# Mutating a minibinder against the transcriptional activator CopR

Target sequence, from Mesorhizobium CopR: MSNGAVLVVEDETMILLDLESALEEAGFEVVSAGNAADAMALFDADPAKFKALLSDIRLGPGPSGWEIARHVRQANITIPIVYISGDSAGQWGVEGVPNSIMITKPFFLPQVITAISTLLNQQTLLEPPTG

Starting minibinder, 76 residues: SYKKDLIKILKKYAKELKKIIENASPSEKKSKEYKRAKRYYKAHNRYFKKHPDVEDADVKELEKFKDKLDKFFESQ

Folding the sequences together gives this model.
Amino acid sequence: MSNGAVLVVEDETMILLDLESALEEAGFEVVSAGNAADAMALFDADPAKFKALLSDIRLGPGPSGWEIARHVRQANITIPIVYISGDSAGQWGVEGVPNSIMITKPFFLPQVITAISTLLNQQTLLEPPTG
Amino acid sequence: SYKKDLIKILKKYAKELKKIIENASPSEKKSKEYKRAKRYYKAHNRYFKKHPDVEDADVKELEKFKDKLDKFFESQ
């Protein structure tokens, strides 16, 4: 399993706190942003730092979680991506990046941990054999 | 007022969180309590940065934050 941080993008402070808490208690390093511009800036400053993206789709003014995910995948084609959506589930087939997971609101925090862990495990299985 | 009372409570909690953070020994800095205190203190600062005049903060959000902090300090 690769080292690195989960980039968490959520504009609601209390939801972001809950996501940070769950991820850190599960043993993940977390870097968080409240909007897409900050998230992309954090990612672009050190793309190799990040091992997964967890993003709400609707983030207020500016780019959406769809755009963040496409941006991140340009630098890391296999990076785990989990979307959180209130009402955009039908758009996943058009807007979602390949091999991503969508979690619909309302959700419970273990769903998030499971989704990220599942994608990280799938990414590890695709790594070239060592030795 | 009720909002002012909520703000006073949250400020008191922030001071207690800061004490936990500042007084922690190296071994305590690895504890779940320390990590949770840091997360709540960071959330406090993030929230009130969005509301530079604390009187403009939303009462329902203040209540949710107080509830989370009540539970944190009850478990200590």
């Amino acid at each position: 399993m690769s080292n690195g941080a989960v980039l968490v993008v959520e504009d609601e402070t209390m939801i972001l706190l809950d996501l940070e808490s769950a991820l850190e208690e599960a043993g993940f390093e977390v870097v968080s942003a409240g909007n897409a511009a900050d998230a992309m800036a954090l990612f672009d400053a050190d793309p190799a730092k990040f091992k997964a993206l967890l993003s709400d789709i609707r983030l207020g003014p500016g780019p959406s979680g769809w755009e963040i995910a496409r941006h991140v995948r340009q630098a890391n084609i296999t990076i785990p991506i989990v979307y959180i959506s209130g009402d955009s589930a039908g758009q996943w087939g058009v807007e979602g990046v390949p091999n991503s997971i969508m979690i619909t609101k309302p959700f419970f925090l273990p769903q998030v941990i499971t989704a990220i862990s599942t994608l990280l495990n799938q990414q590890t299985l695709l790594e070239p054999p060592t030795g | 007022s009720y909002k002012k009372d909520l703000i006073k409570i949250l400020k008191k909690y922030a001071k207690e969180l800061k004490k936990i953070i500042e007084n922690a020994s190296p071994s305590e800095k690895k504890s779940k309590e320390y990590k949770r205190a840091k997360r709540y203190y960071k959330a406090h600062n993030r929230y009130f940065k969005k509301h530079p005049d604390v009187e403009d903060a939303d009462v329902k959000e203040l209540e949710k934050f107080k509830d989370k902090l009540d539970k944190f300090f009850e478990s200590q």

The site centres on a CopR helix, where Thr13 and the hydrophobic Met14, Leu16 and Leu17 lie beside Ser21 and the acidic Asp18, Glu20, Glu24 and Glu25. Asp11 in a loop and Ser32 and Ala33 in a strand complete it. The binder meets this surface with its helices 3 and 4.

Every structure and binding outcome described here is computed, not measured. Each trial mutates the running best, which is initially the starting design.

## Trial 1: p.Arg39Ala, p.Lys42Val and p.Arg46Ile

The combination of p.Arg39Ala, p.Lys42Val and p.Arg46Ile is predicted to be highly unfavorable for binding. On binder helix 3, Arg39 lies against target Leu17, Glu20, Ser21 and Glu24, hydrogen-bonds to Ser21 and forms salt bridges with Glu24 and Glu25. Binder Arg46 touches target Leu16 and pairs with Glu20, while binder Lys42 only grazes Glu20 and Ser32. The variant cannot be placed reliably on CopR, plausibly because it loses positive charges facing an acidic patch. It is discarded.

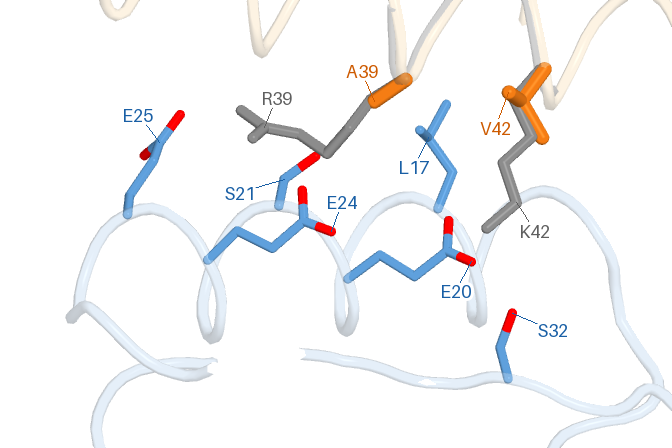
Binder p.Arg39Ala and p.Lys42Val are overlaid on the earlier pose, with old side chains gray, new ones orange, and target residues including Glu20, Glu24 and Glu25 blue. In every panel, a dashed line is a polar contact in that particular model; a bond that most other predictions lack is treated as absent in the text.

## Trial 2: p.Arg39Gln

For the p.Arg39Gln variant, predicted affinity declines. Glutamine can donate hydrogen bonds, but it is shorter than arginine and neutral, so losing the salt bridges to target Glu24 and Glu25 is a likely cause. Its binding geometry is uncertain, and Arg39 stays.

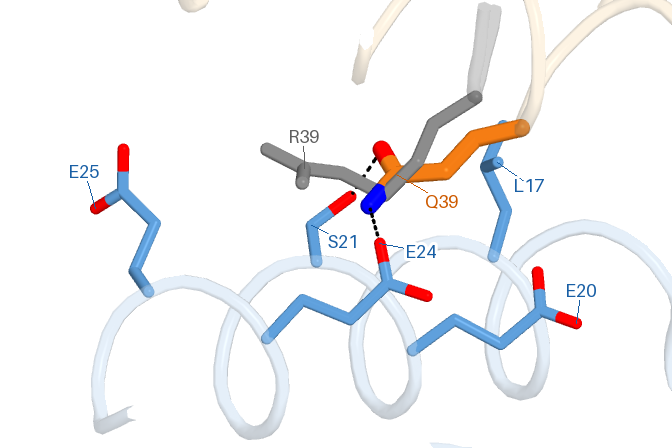
Binder p.Arg39Gln is shown with target Leu17, Glu20, Ser21, Glu24 and Glu25.

## Trial 3: p.Ala43Val, p.Arg46Asn and p.Phe65Arg

Binding after p.Ala43Val, p.Arg46Asn and p.Phe65Arg is predicted to be greatly reduced. Binder Ala43 on helix 3 rests against target Leu17, and Phe65 on helix 4 covers target Met14 and Leu17. Valine may crowd the interface, asparagine cannot form a salt bridge with target Glu20, and arginine brings charge to a hydrophobic patch. No dependable complex emerges, these effects cannot be separated, and the set is dropped.

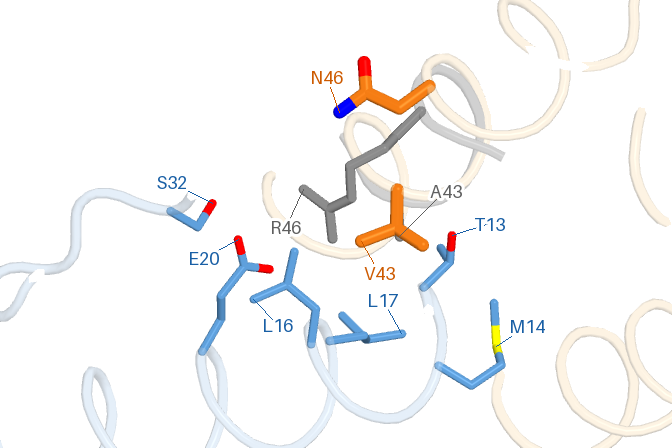
Binder p.Arg46Asn and p.Ala43Val are overlaid on the earlier pose near target Leu16, Leu17 and Glu20.

## Trial 4: p.Arg46Lys

The p.Arg46Lys variant shows sharply reduced binding in the prediction. It has no well-defined placement and is rejected. Because lysine is also positive, charge alone appears insufficient here. Arginine's longer reach and flat guanidinium group may let it lie on target Leu16 while pairing with Glu20.

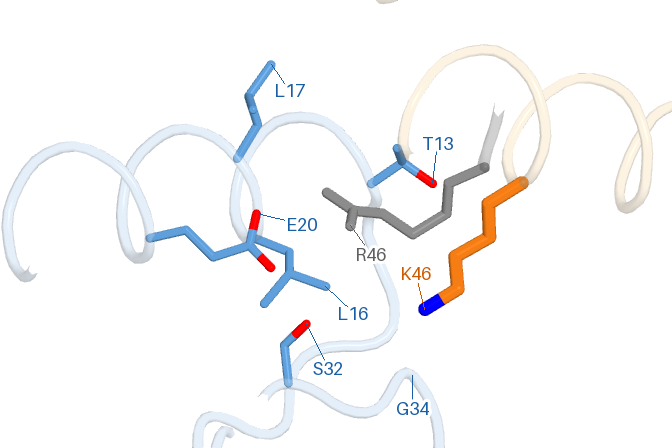
Binder p.Arg46Lys is shown with target residues including Leu16, Glu20 and Ser32.

## Trial 5: p.Arg36Lys, p.Tyr40His and p.Tyr47Ser

With p.Arg36Lys, p.Tyr40His and p.Tyr47Ser in place, the binder is expected to bind much more loosely. Along binder helix 3, Arg36 brushes target Glu25, Tyr40 contacts target Leu17, and Tyr47 contacts target Thr13. Shrinking both tyrosines probably removes useful packing surface, although the new pose is unresolved and no mutation is tested alone. None is kept.

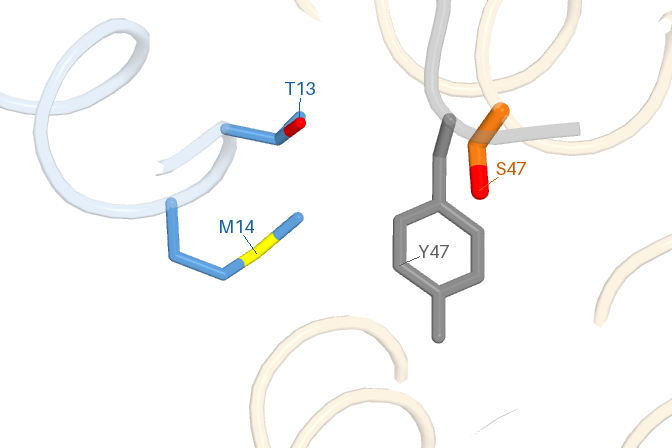
Binder p.Tyr47Ser is overlaid on the earlier pose beside target Thr13 and Met14.

## Trial 6: p.Arg39Thr and p.Arg46His

All told, the variant with p.Arg39Thr and p.Arg46His is predicted to bind far more weakly. Both replacements are shorter and largely uncharged, so they are unlikely to maintain the salt bridges to target Glu20, Glu24 and Glu25. The variant lacks a reliable pose and is set aside.

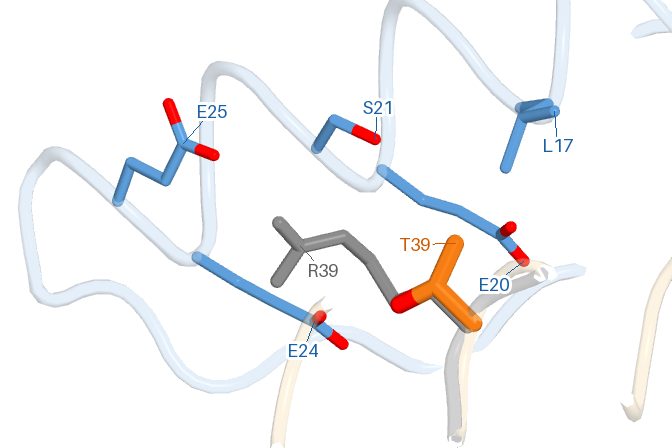
Binder p.Arg39Thr is overlaid on the earlier pose near target Ser21, Glu24 and Glu25.

## Trial 7: p.Arg39Lys, p.Arg46Glu and p.Phe65His

Together, p.Arg39Lys, p.Arg46Glu and p.Phe65His are computed to be strongly unfavorable. The new contacts are uncertain, but in the earlier arrangement binder Glu46 would face the like charge of target Glu20. Lysine also offers fewer hydrogen-bonding options than arginine, and histidine is a more polar cover for target Met14 and Leu17. The running best is unchanged.

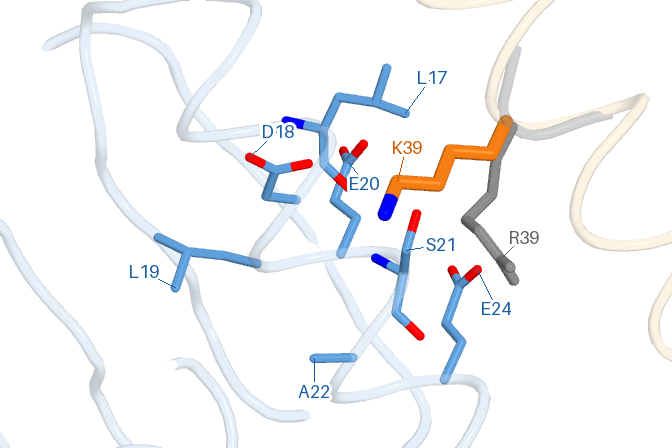
Binder p.Arg39Lys is overlaid on the earlier pose near target Glu20, Ser21 and Glu24.

## Trial 8: p.Arg39Gln, p.Tyr47Phe and p.Lys68Arg

For the variant with p.Arg39Gln, p.Tyr47Phe and p.Lys68Arg, modelled affinity declines. Binder Lys68 on helix 4 lies across target Met14 and Leu17 and pairs with Asp18. Arginine preserves that charge, and phenylalanine preserves the ring at position 47, yet the complex is poorly defined. Since p.Arg39Gln is unfavorable alone, it may account for the loss. All three are dropped.

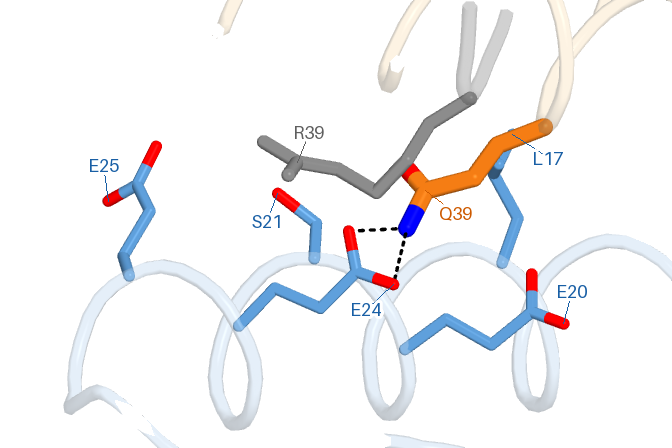
Binder p.Arg39Gln appears among target Leu17, Glu20, Ser21, Glu24 and Glu25.

## Trial 9: p.Ala43Gly

Binding after p.Ala43Gly is reduced, according to the prediction. Glycine removes the methyl group that meets target Leu17 and tends to destabilize helices. Either effect could explain why the variant finds no clear placement. The binder retains Ala43.

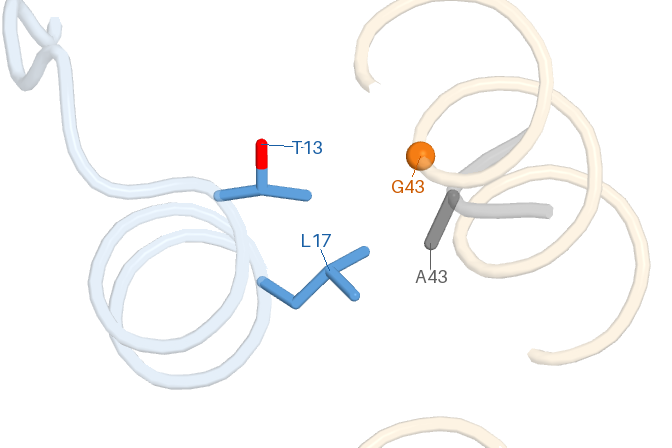
Binder p.Ala43Gly is shown with target Thr13 and Leu17.

## Trial 10: p.Val59Ile, p.Glu61Asn and p.Lys64Glu

The variant with p.Val59Ile, p.Glu61Asn and p.Lys64Glu shows improved predicted binding and becomes the running best. None of the original residues, all on binder helix 4, contacts CopR consistently. Asn61 and Glu64 now both lie against target Met14, while Ile59 still makes no lasting contact. Fuller enclosure of the methionine may outweigh placing binder Glu64 near the negative charge of target Asp18, but no single mutation can be credited.

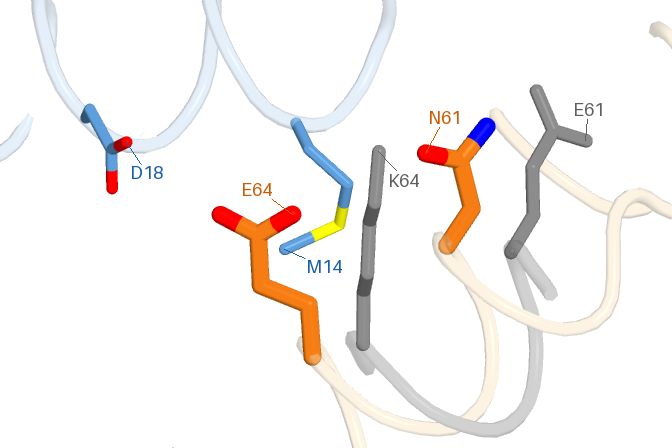
Binder p.Lys64Glu and p.Glu61Asn are shown with target Met14 and Asp18.

## Trial 11: p.Arg46Phe and p.Phe65Tyr

Once p.Arg46Phe and p.Phe65Tyr are introduced, the binder is predicted to bind far more loosely. Phenylalanine cannot pair with target Glu20, and tyrosine adds a hydroxyl near the hydrophobic target residues Met14 and Leu17. The loss fits the sensitivity of binder position 46, though either mutation may contribute. No trustworthy pose results, and neither is retained.

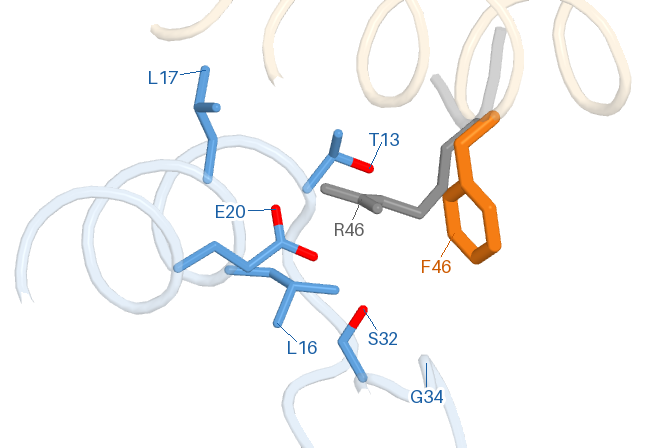
Binder p.Arg46Phe is overlaid on the earlier pose near target Leu16, Glu20 and Ser32.

## Trial 12: p.Arg39Lys and p.Glu64Asp

Overall, the variant with p.Arg39Lys and p.Glu64Asp is expected to bind much more weakly. Both mutations conserve charge, which suggests that shape matters. Lysine may fail to span target Ser21, Glu24 and Glu25, and aspartate may fall short of Met14. The geometry is too uncertain to confirm either idea, and both mutations are rejected.

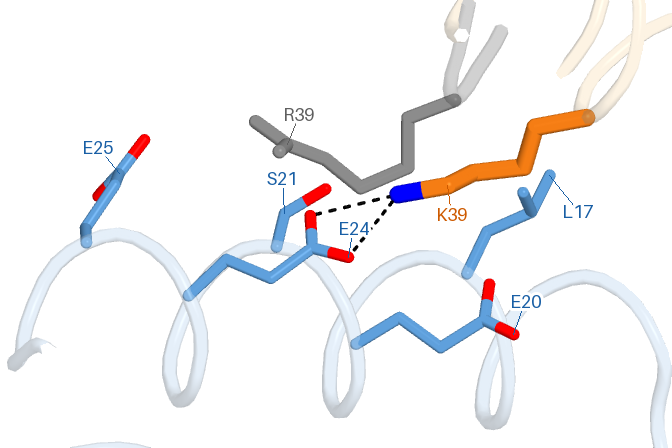
Binder p.Arg39Lys is shown with target Leu17, Glu20, Ser21, Glu24 and Glu25.

## Trial 13: p.Lys42Arg and p.Phe65Leu

The pairing of p.Lys42Arg and p.Phe65Leu is predicted to be favorable, and both join the running best. Where binder Lys42 only skims target Glu20, Arg42 forms a salt bridge with target Glu24. Binder Leu65 keeps the hydrophobic contact with target Met14 but gives up Leu17. The added salt bridge is a plausible source of the gain, although the mutations are not tested separately.

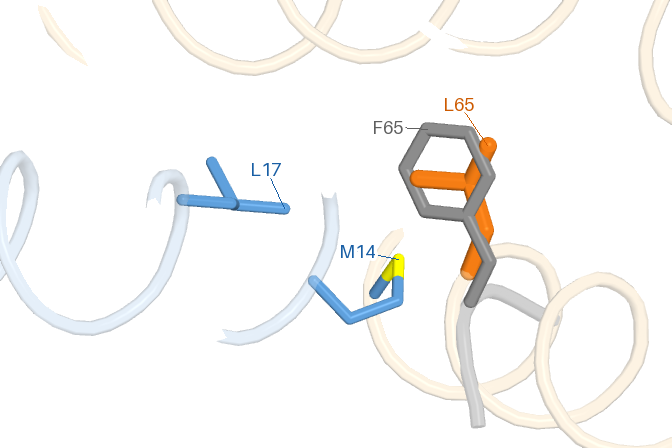
Binder p.Phe65Leu is shown with target Met14 and Leu17.

## Trial 14: p.Arg36Ile

For the p.Arg36Ile variant, computed affinity holds about steady. Binder Arg36 has only a glancing contact with target Glu25, and isoleucine has no persistent one, so the position appears peripheral. The mutation is not carried forward.

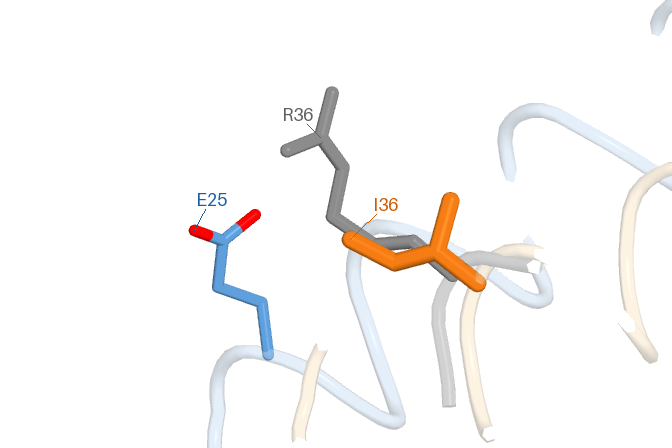
Binder p.Arg36Ile is shown with target Glu25.

## Trial 15: p.Asp5Tyr

Binding after p.Asp5Tyr is predicted to be reduced. Neither residue at this position on binder helix 1 steadily touches CopR, so the contacts do not explain the result. Asp5 stays.

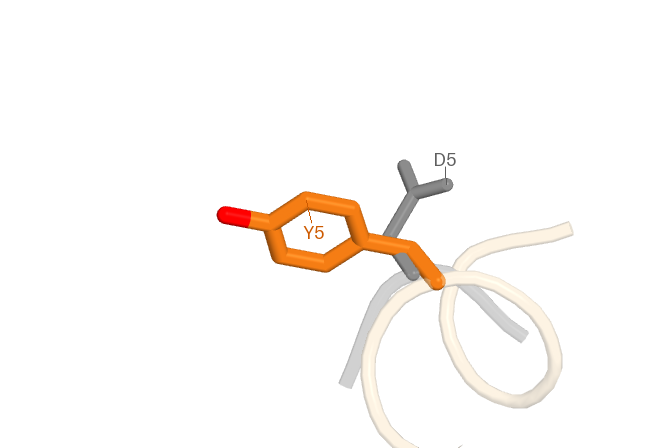
Binder p.Asp5Tyr is shown with no target residue close enough to draw.

## Trial 16: p.Arg42Phe

The p.Arg42Phe variant shows greatly reduced modelled binding. It trades the salt bridge with target Glu24 for a nonpolar ring, probably a poor match for the acidic surface. The variant cannot be positioned with confidence, and Arg42 is retained.

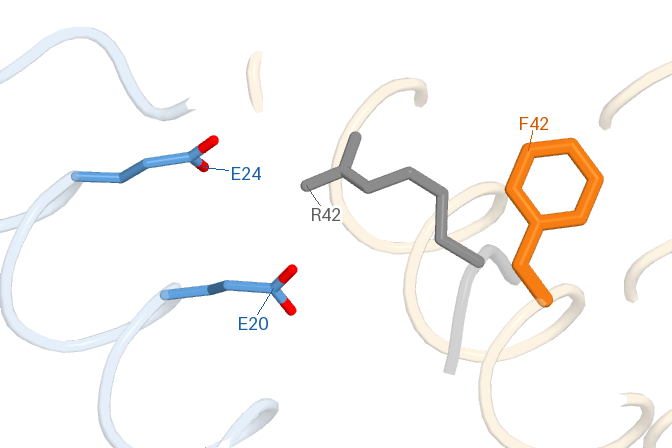
Binder p.Arg42Phe is shown with target Glu20 and Glu24.

## Trial 17: p.Arg46His

With p.Arg46His in place, the binder is predicted to bind much more loosely. Histidine loses the contact with target Leu16 and the salt bridge to Glu20, and merely grazes Thr13. Binder Arg39 also loses its packing and hydrogen bond with target Ser21, suggesting that Arg46 helps seat the neighboring stretch of helix 3. The mutation is discarded.

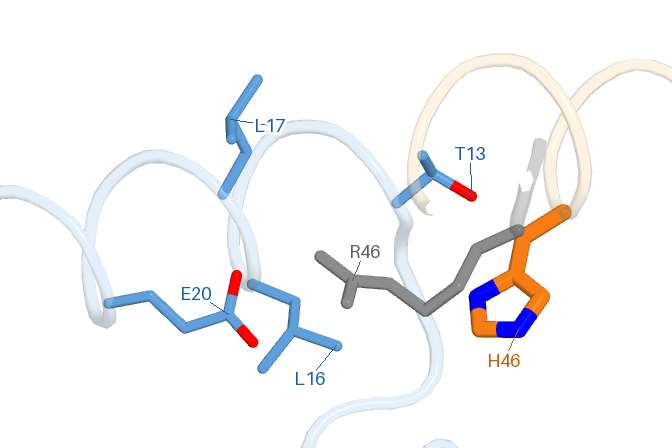
Binder p.Arg46His is shown with target Thr13, Leu16, Leu17 and Glu20.

## Trial 18: p.Ala57Ser

All told, the p.Ala57Ser variant is predicted to bind more strongly, and it becomes the running best. Neither alanine nor serine at this position on binder helix 4 makes a lasting target contact, so direct contacts leave the gain unexplained.

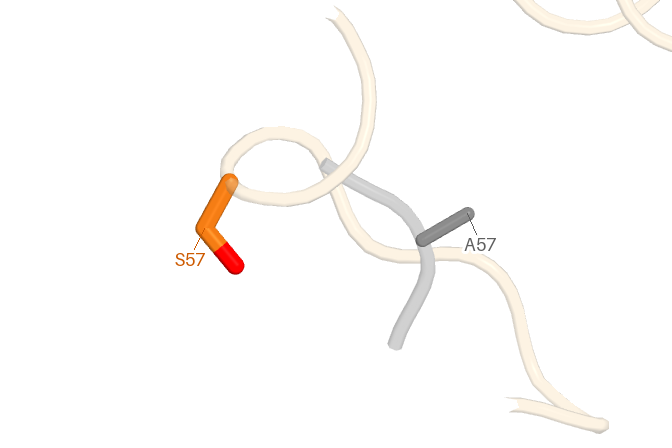
Binder p.Ala57Ser is shown with the old binder overlaid on the new pose and no target residue near enough to draw.

## The final design

The best design overall carries p.Lys42Arg, p.Ala57Ser, p.Val59Ile, p.Glu61Asn, p.Lys64Glu and p.Phe65Leu. It is predicted to bind far better than the starting design, with a confidently modelled interface.

Final sequence: SYKKDLIKILKKYAKELKKIIENASPSEKKSKEYKRAKRYYRAHNRYFKKHPDVEDSDIKNLEELKDKLDKFFESQ

In this complex, binder Arg42 pairs with target Glu20 instead of Glu24. Binder Arg46 keeps its contacts with target Leu16 and Glu20 and also hydrogen-bonds to the side chain and backbone of Ser32.

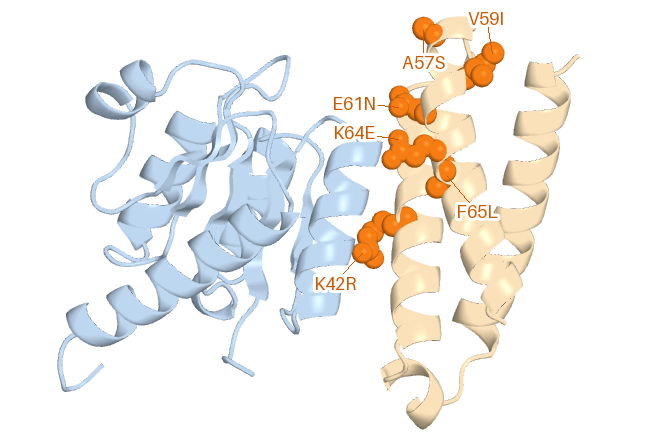
The final complex is shown with the target pale blue, the binder pale orange and side chains that differ from the start as orange spheres.

## What CopR wants from a binder

The predictions favor arginines at binder positions 39, 42 and 46, along one face of helix 3, opposite target Glu20, Glu24 and Glu25. The evidence for arginine itself is clearest at position 46, where even lysine causes a large predicted loss.

They also favor close packing around target Met14 and Leu17. Binder Tyr40 and Ala43 meet Leu17, with alanine preferred over glycine at 43. Binder Asn61, Glu64, the hydrophobic Leu65 and Lys68 surround Met14, and Lys68 also reaches target Leu17 and Asp18. Binder Tyr47 covers target Thr13, and binder Lys50 hydrogen-bonds to the backbone of target Asp11. Apart from position 43, these positions are never mutated alone, so their preferences are less certain.

The predictions argue against neutral or acidic replacements for the three arginines, and against treating lysine as their equivalent. Shrinking the interface tyrosines or putting a polar side chain at position 65 also looks risky, although those mutations occur only in combination with others.